A tryptophan on one strand of the target, a Nudix hydrolase domain-containing protein from Candidatus Falkowbacteria, stood out at a binding site otherwise rich in leucines, glutamines and aspartates. The binder was a nanobody (VHH) of 115 residues. All structures and effects on binding described here were computed, not measured.

Target sequence: MKENLTKVAFVYLQKDNKVLLLQEGGQLALGLWCVPGGHVDEGESFEQAAIRETVEESGYQVSLEKIIYQSLISNTEYKGGPRDTKEVELVIFKGVIIGGELKIDDQALDLKWFTKEEATKLPLRWGLLKNLILNN

Starting nanobody: QVQLVESGGGLVQAGGSLRLSCAASGFTGDIDLLAWYRQAPGKEREWVAAIPVRPDRIKYADSVKGRFTISRDNAKNTVYLQMNSLKPEDTAVYYCYVVDDEDYWGQGTQVTVSA

In silico complex, binder last:
């Protein structure tokens, strides 16, 4: 297995003109805000990972509407890959809540709905998130 | 201008205690997170304790749980790290870390724990 590329899948959730964000508790992104998501496991599609990680991190079951961001980025920009990761394939889906209830993951520092105005003023994990929030 | 001033480091024998302080000034917005990191010689910097806005979400690295306590005094904009039962492996430069709409680092304070 090549350790230079990591695949990750995230979900942008919007409800009542608010966006769901979590405050990261991990070593490389501590205190920064992001959408739910994480690693794509072996044998898992991006879609499967996005759904699984969103349930784990937010408590919500989701269906996926479309990809709203997809790119290769450096591990430095990603702020969370294994230390030997060189590049990260980042996919962000727009999702729809179909079940579950809001539940914060043990590793996160906070999980909260923000208006778009509030969200764009937060210390966001990735610079791309600001444009994503403004354009959706 | 934002300033972070750490104090309280020093030399202590194993089993001893130290209390670190970080006075934060110059912030115009709400502070979103306060944390302590440390960096031992030849190692990468790692967080050891974090205190976010939600008080039930204070977090500790496994290596310091039960020995270190993070706290804050909002009136003084100061974060503290009480370090008890210190071990030689706690030897490091300790850095204050503050997040509002950006992140900021203190200058560091040396903690040395002798066997």
């Amino acid at each position: 297995m090549k350790e230079n590329l990591t695949k990750v899948a995230f979900v942008y959730l919007q409800k009542d003109n608010k966006v769901l964000l979590l405050q990261e508790g991990g070593q490389l992104a501590l205190g920064l805000w992001c959408v739910p998501g994480g690693h794509v496991d072996e044998g898992e599609s991006f879609e499967q990972a996005a759904i699984r990680e969103t349930v784990e991190e937010s408590g919500y079951q989701v269906s996926l509407e479309k990809i709203i961001y997809q790119s290769l980025i450096s591990n430095t920009e990603y702020k969370g890959g294994p230390r030997d990761t060189k590049e990260v394939e980042l996919v962000i889906f727009k999702g729809v809540i179909i079940g579950g209830e809001l539940k914060i993951d043990d590793q996160a520092l906070d999980l909260k709905w923000f208006t778009k105005e509030e969200a764009t003023k937060l210390p966001l994990r990735w610079g791309l998130l600001k444009n994503l929030i403004l354009n959706n | 201008q934002v300033q972070l001033v750490e104090s309280g480091g020093g030399l202590v024998q194993a089993g001893g205690s130290l209390r670190l302080s970080c006075a934060a000034s110059g912030f115009t917005g709400d502070i979103d997170l306060l944390a302590w990191y440390r960096q031992a010689p030849g190692k990468e910097r790692e967080w050891v304790a974090a205190i976010p806005v939600r008080p039930d979400r204070i977090k500790y690295a496994d290596s310091v749980k039960g020995r270190f306590t993070i706290s804050r005094d909002n009136a003084k904009n100061t974060v503290y790290l009480q370090m008890n039962s210190l071990k030689p492996e706690d030897t490091a430069v300790y850095y204050c870390y503050v997040v509002d709409d950006e992140d900021y680092w203190g200058q560091g304070t040396q903690v040395t724990v002798s066997a």

Numbering ran sequentially along each chain, with no antibody scheme applied. In the starting model that tryptophan, target Trp33, was hydrogen-bonded to Asp32 in the binder's CDR1. Binder Leu33 and the framework residues Tyr37 and Trp47 gathered around target Leu30, CDR2 lay along the target stretch from Ile104 to Asp110, and Val99 of CDR3 rested on target Pro123. Each variant was made from, and compared with, the best design so far, called the reference.

Basically, L33F, R57V and D101N together pushed predicted binding far downward. The variant could not be placed reliably on the target. In the reference, binder Leu33 sat against target Leu30 and Gly31, while binder Arg57 lay along target Ile104 and Leu109 and hydrogen-bonded to the backbone of Asp105, Asp106 and Ala108. Binder Asp101 only grazed the target. Valine cannot replace arginine's reach or hydrogen bonds, a plausible cost, but the mutations were not tested separately.

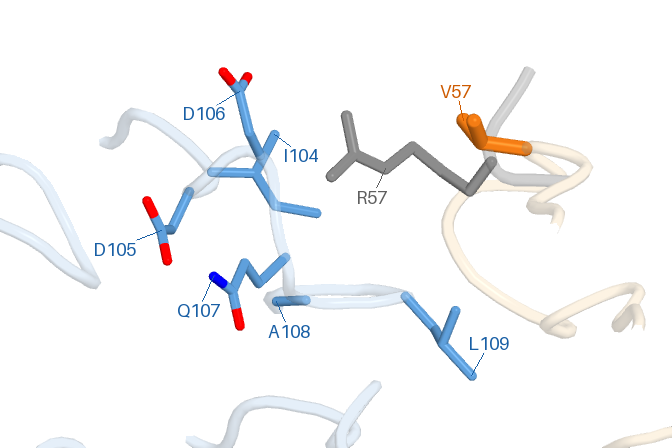
R57V beside target Ile104 to Leu109, with the old side chain in gray, the new one in orange and target residues in blue. Dashes in these pictures mark polar contacts in a single prediction; the text follows the consensus of the predictions, so the two can differ.

With P55S, modelled binding came out far stronger than for the reference. Pro55 in CDR2 had made no lasting contact, whereas serine hydrogen-bonded to the backbone of target Leu109 and sat against Asp110. Next door, binder Arg54 gave up its packing and salt bridge with target Asp110 and settled on target Trp33. A small hydroxyl-bearing residue probably suited the exposed backbone of this strand, and removing proline may also have let the loop adjust. This variant became the reference.

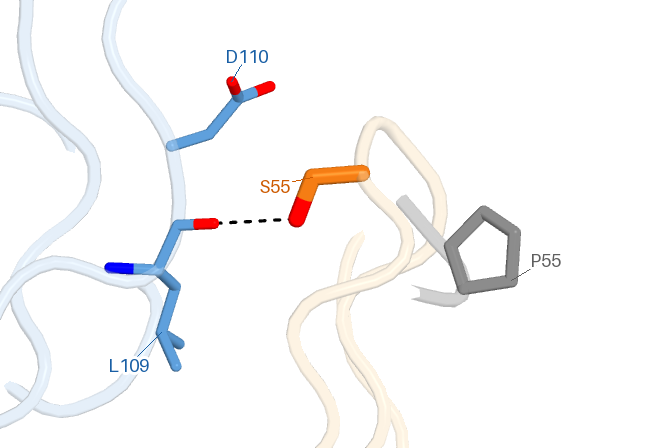
P55S with target Leu109 and Asp110.

For the variant combining D32L, L33I and S55H, binding was predicted to deteriorate sharply. No dependable model of the complex emerged. Binder Asp32 had been hydrogen-bonding to target Gln23 and Trp33, which a leucine side chain cannot do. Isoleucine changed the shape offered to target Leu30 and Gly31, and histidine put a ring where serine had met the backbone of target Leu109. Any of these could have contributed.

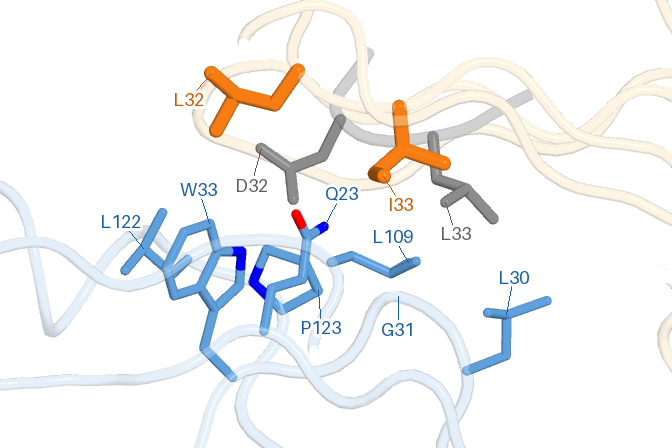
L33I and D32L among target Gln23, Leu30, Gly31, Trp33 and Pro123.

The expected effect of G29F on affinity was essentially nil. Neither glycine nor phenylalanine at this CDR1 position kept contact with the target, so the added ring apparently had nothing to bury itself against. Gly29 was retained.

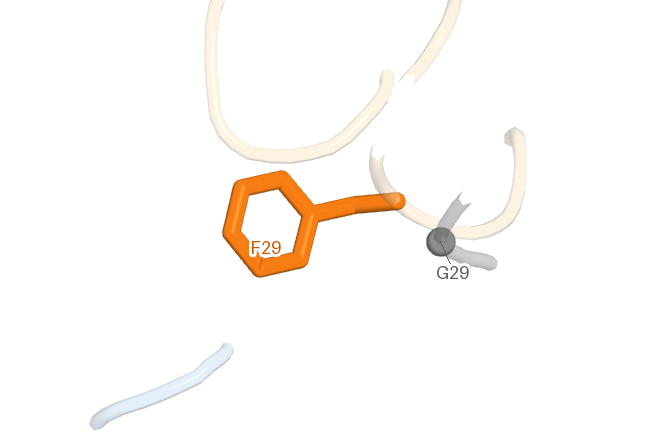
G29F, with no target residue near enough to be drawn.

P52S pushed computed binding downward. Like the proline, the serine in CDR2 rested on target Leu109, and it added a hydrogen bond to target Gln23. However, binder Arg57 lost its bonds to the backbone of target Asp105 and Asp106 and bonded to that of Leu109 instead. The rearrangement may have cost more than the new bond supplied, and the reference kept its proline.

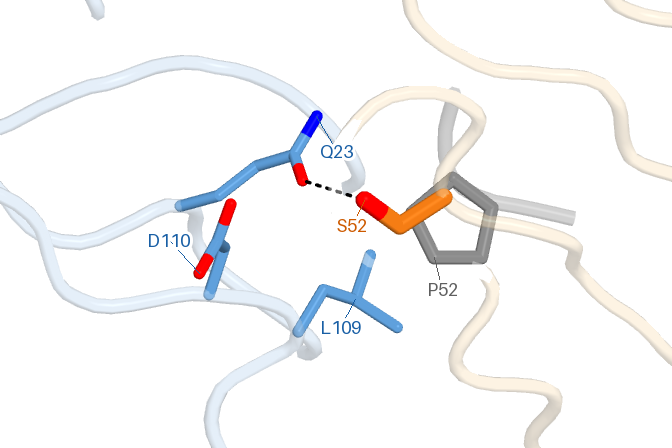
P52S with target Gln23, Leu109 and Asp110.

With D100A, predicted binding came out stronger than for the reference. This CDR3 residue only brushed target Pro123, before and after, so its own contacts did not explain the gain. Elsewhere, binder Leu33 reached target Leu109, binder Tyr37 hydrogen-bonded to the backbone of target Gln27, and binder Glu44 met target Arg83. Removing a charge at the rim may have let the nanobody seat more closely. The mutation joined P55S in the reference.

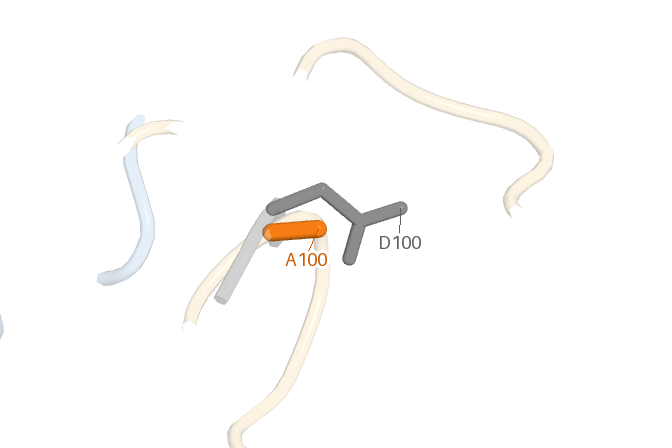
D100A, with no target residue within drawing range.

When P52S was made again on this new reference, modelled binding deteriorated. Serine once more bonded to target Gln23 and touched Leu109, and binder Arg45 gained a backbone hydrogen bond with target Gln27. Against that, binder Asp32 lost its bond to target Gln23, binder Leu33 left target Leu109, and binder Tyr97 let go of the backbone of target Leu30. A local gain again came with losses elsewhere, this time perhaps because Ser52 and Asp32 competed for the same glutamine. The variant was set aside.

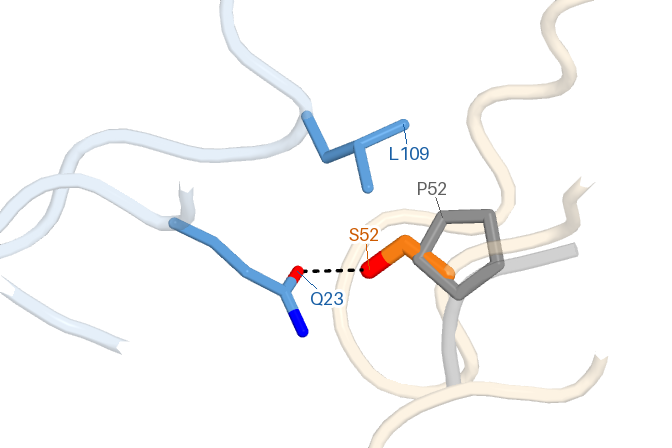
P52S with target Gln23 and Leu109.

The predicted effect of D32R on affinity was severely detrimental. Binder Asp32 had bonded to target Gln23 and Trp33 while leaning on Pro123, and with arginine the complex had no trustworthy arrangement. The indole NH of tryptophan is a hydrogen-bond donor, well matched by a carboxylate. Arginine is itself a donor and much longer, so it probably fitted neither the chemistry nor the space.

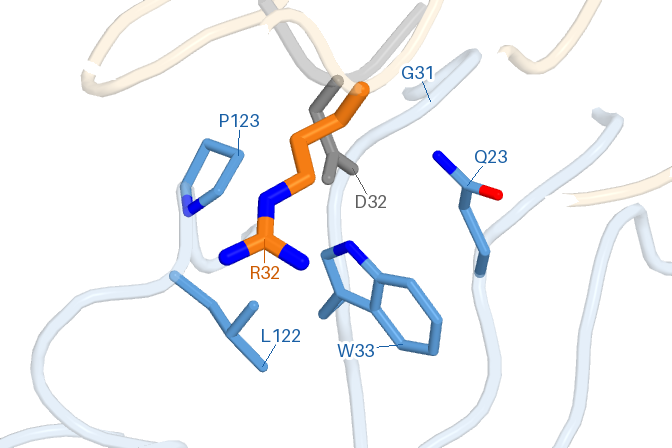
D32R among target Gln23, Gly31, Trp33, Leu122 and Pro123.

Basically, I58T moved predicted binding nowhere. Although it lay between binder Arg57 and Lys59, position 58 made no persistent contact as either isoleucine or threonine, which likely explained its indifference to a more polar side chain. The reference stood.

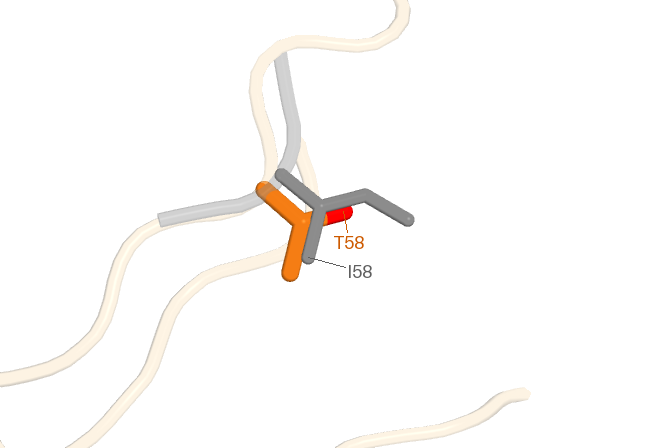
I58T, with no target residue close enough to show.

With D32F, computed binding came out far weaker than for the reference. Phenylalanine lay against target Trp33, Leu122 and Pro123 and had a backbone hydrogen bond with Gln23, but the aspartate's bond to Trp33 was gone. Binder Arg54 also came off target Trp33, and binder Ser55 off target Asp110. Extra hydrophobic contact seemed a poor exchange for a polar partner to the tryptophan.

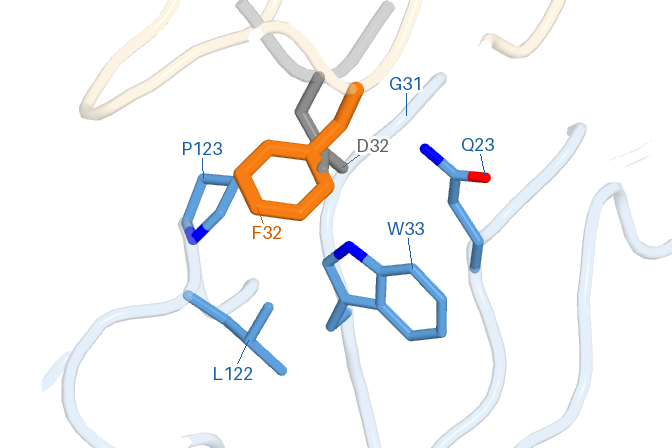
D32F with target Gln23, Trp33, Leu122 and Pro123.

For the Y97M variant, binding was expected to deteriorate. Tyr97 in CDR3 had both covered target Leu30 and hydrogen-bonded to its backbone, whereas methionine hardly reached it. Binder Tyr37 also lost its bond to the backbone of target Gln27. Tyrosine probably suited this loop by offering a ring to the leucine and a hydroxyl to the main chain, and it stayed in place.

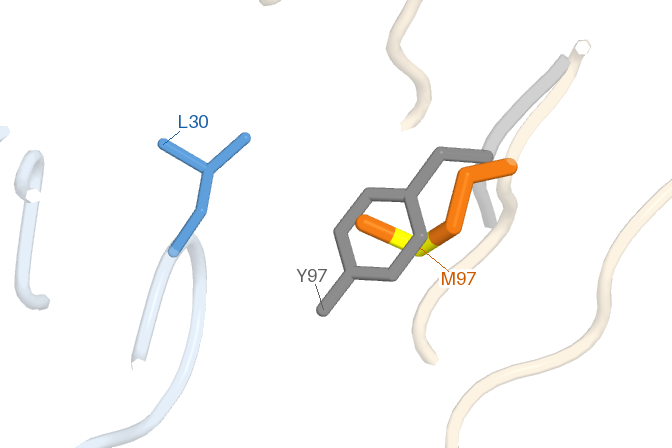
Y97M beside target Leu30.

The modelled effect of D32G on affinity was strongly detrimental. Glycine kept only a faint contact with target Gln23, giving up the aspartate's hydrogen bonds and its contact with target Pro123. Since removing the side chain was harmful too, excess bulk was unlikely to be the whole story for arginine and phenylalanine. None of these residues offered a side-chain acceptor to target Trp33.

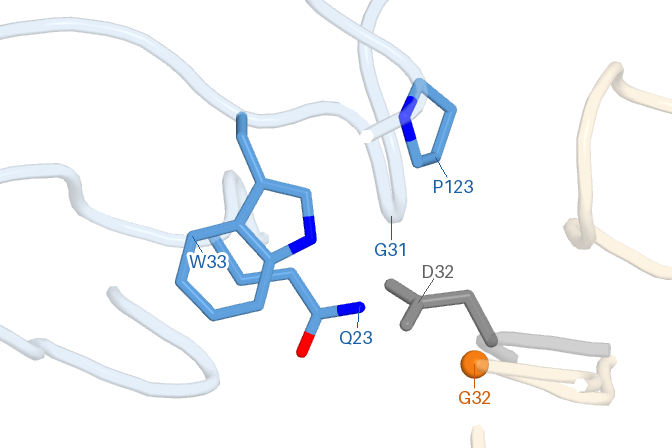
D32G with target Gln23, Gly31, Trp33 and Pro123.

Together, D32H, P52S and I58T pushed predicted binding upward. Binder His32 preserved the hydrogen bond to target Trp33 and the contact with Pro123, and had a backbone hydrogen bond with Gln23. Binder Ser52 exchanged the proline's contact with target Leu109 for a bond to Gln23, while Thr58 stayed clear of the target. Binder Arg54 regained its salt bridge with target Asp110 and lay against Lys112, despite their like charges. The contacts that had appeared with D100A were lost.

Neutral histidine can accept a hydrogen bond, which may be why it could stand in for aspartate. Alone, P52S had been unfavorable and I58T neutral, suggesting a role for His32 or its pairing with Ser52, but D32H was never isolated. All three mutations passed into the reference.

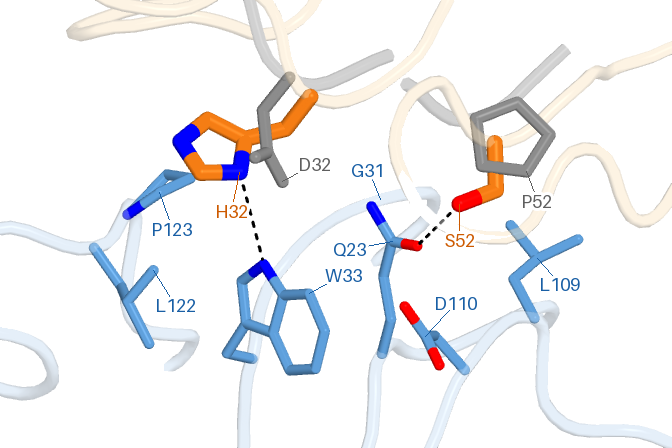
D32H and P52S among target Gln23, Trp33, Leu109 and Pro123.

With D103P, computed binding came out about equal to the reference. Asp103 in CDR3 had held no stable contact, and proline reached target Leu32. Binder Tyr37 and Arg45 gained hydrogen bonds with target Gln27, and binder Trp47 met target Leu30. The contacts did not explain why these additions brought no benefit, and the mutation was not kept.

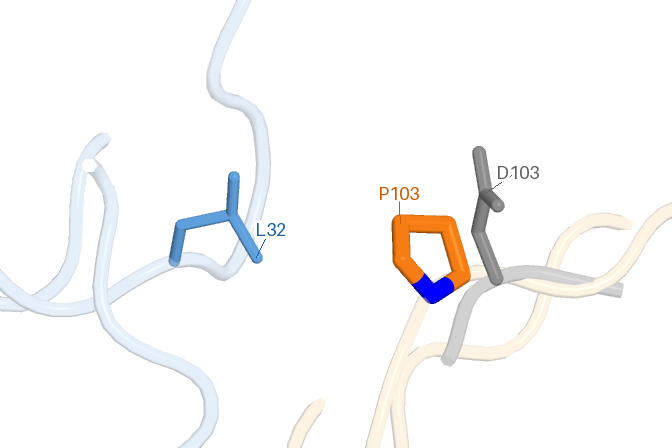
D103P beside target Leu32.

For the variant carrying A35W, R54A and S55Y, predicted binding deteriorated greatly. Binder Ala35 had only skimmed target Leu30, and tryptophan there pressed on Gly31. Binder Ala54 could not keep the salt bridge with target Asp110, and binder Tyr55 lay on target Ile104 and Asp110 without the serine's bond to the Leu109 backbone. The nanobody shifted, and its His32 left target Gln23, Trp33 and Pro123 for Phe114. The larger rings may have levered it out of place, though the lost salt bridge could also have mattered.

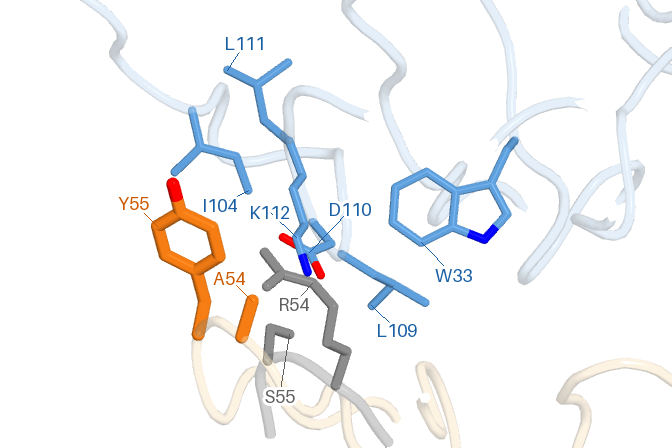
S55Y and R54A with target Trp33, Ile104, Leu109, Asp110 and Lys112.

The computed effect of S52E on affinity was heavily detrimental. Glutamate lost the serine's bond to target Gln23 and scarcely met Leu109. The nanobody moved, gaining framework contacts with target Gln27 and Pro82, while binder His32 lost its bonds to target Gln23 and Trp33 and binder Leu33 left target Gly31. A longer, negative side chain was probably hard to accommodate so near target Asp110.

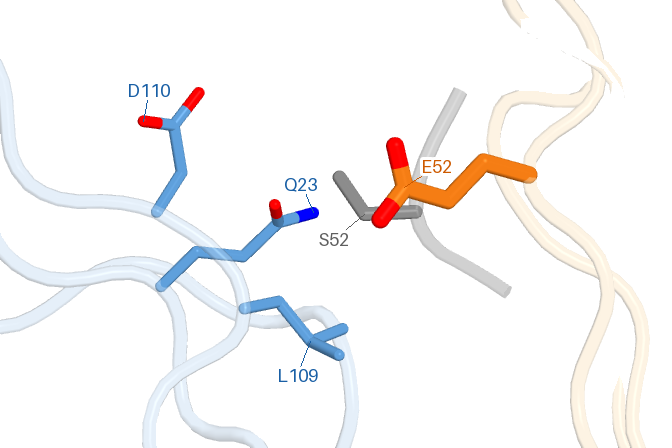
S52E with target Gln23, Leu109 and Asp110.

Basically, S52G, R54F and A100P pushed modelled binding steeply downward. Glycine lacked the serine's bond to target Gln23, and phenylalanine lay on target Trp33 and Lys112 without the arginine's salt bridge to Asp110. Proline gave up the alanine's marginal contact with target Pro123, and binder Tyr37 came away from target Leu30. The missing polar interactions were a plausible cause, but no single mutation could be blamed.

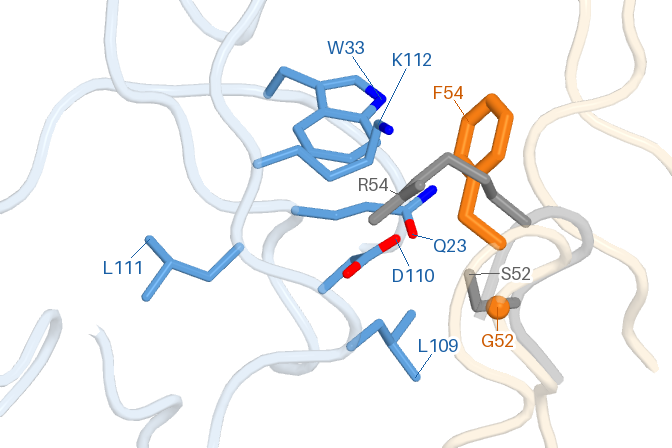
R54F and S52G with target Gln23, Trp33, Leu109, Asp110 and Lys112.

The best design overall carried D32H, P52S, P55S, I58T and D100A. It was predicted to bind far better than the starting nanobody, and its interface was modelled with confidence.

Final nanobody: QVQLVESGGGLVQAGGSLRLSCAASGFTGDIHLLAWYRQAPGKEREWVAAISVRSDRTKYADSVKGRFTISRDNAKNTVYLQMNSLKPEDTAVYYCYVVADEDYWGQGTQVTVSA

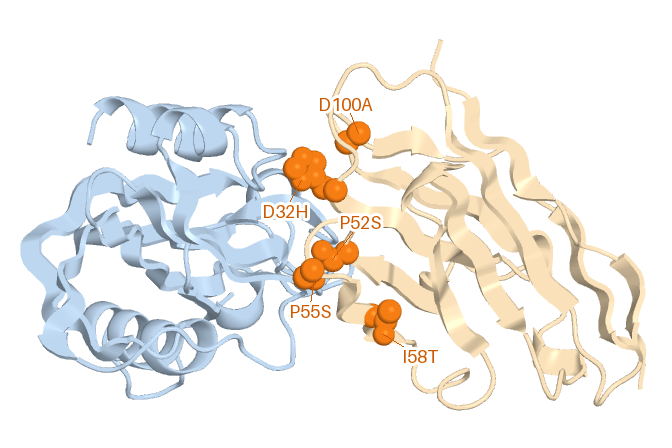
The whole final complex, with the target in pale blue, the binder in pale orange and the side chains that differ from the start as orange spheres.

Against this target, the predictions favored a compact hydrogen-bond acceptor at binder position 32, facing target Trp33: aspartate, or histidine in the company of Ser52 and Thr58. In CDR2 they favored serine at 55, against the backbone of target Leu109, and a small residue at 52, with proline preferred alongside Asp32 and serine accepted alongside His32. Long, basic side chains completed that face in the best design, with binder Arg54 pairing with target Asp110 and binder Arg57 and Lys59 bonding to target loop backbone. Around target Leu30, the favored models used the hydrophobic surfaces of binder Leu33, Tyr37 and Ala50, and tyrosine was preferred to methionine at 97. Binder Val99 covered target Pro123, with alanine preferred to aspartate beside it at 100.

The predictions argued against arginine, phenylalanine or glycine at binder position 32, glutamate at 52, and combinations that traded the polar contacts of CDR2 for hydrophobic or aromatic side chains. The single mutations at 29, 58 and 103 made little difference. Extra contacts were a poor guide by themselves, especially when they came at the expense of the hydrogen bond to target Trp33.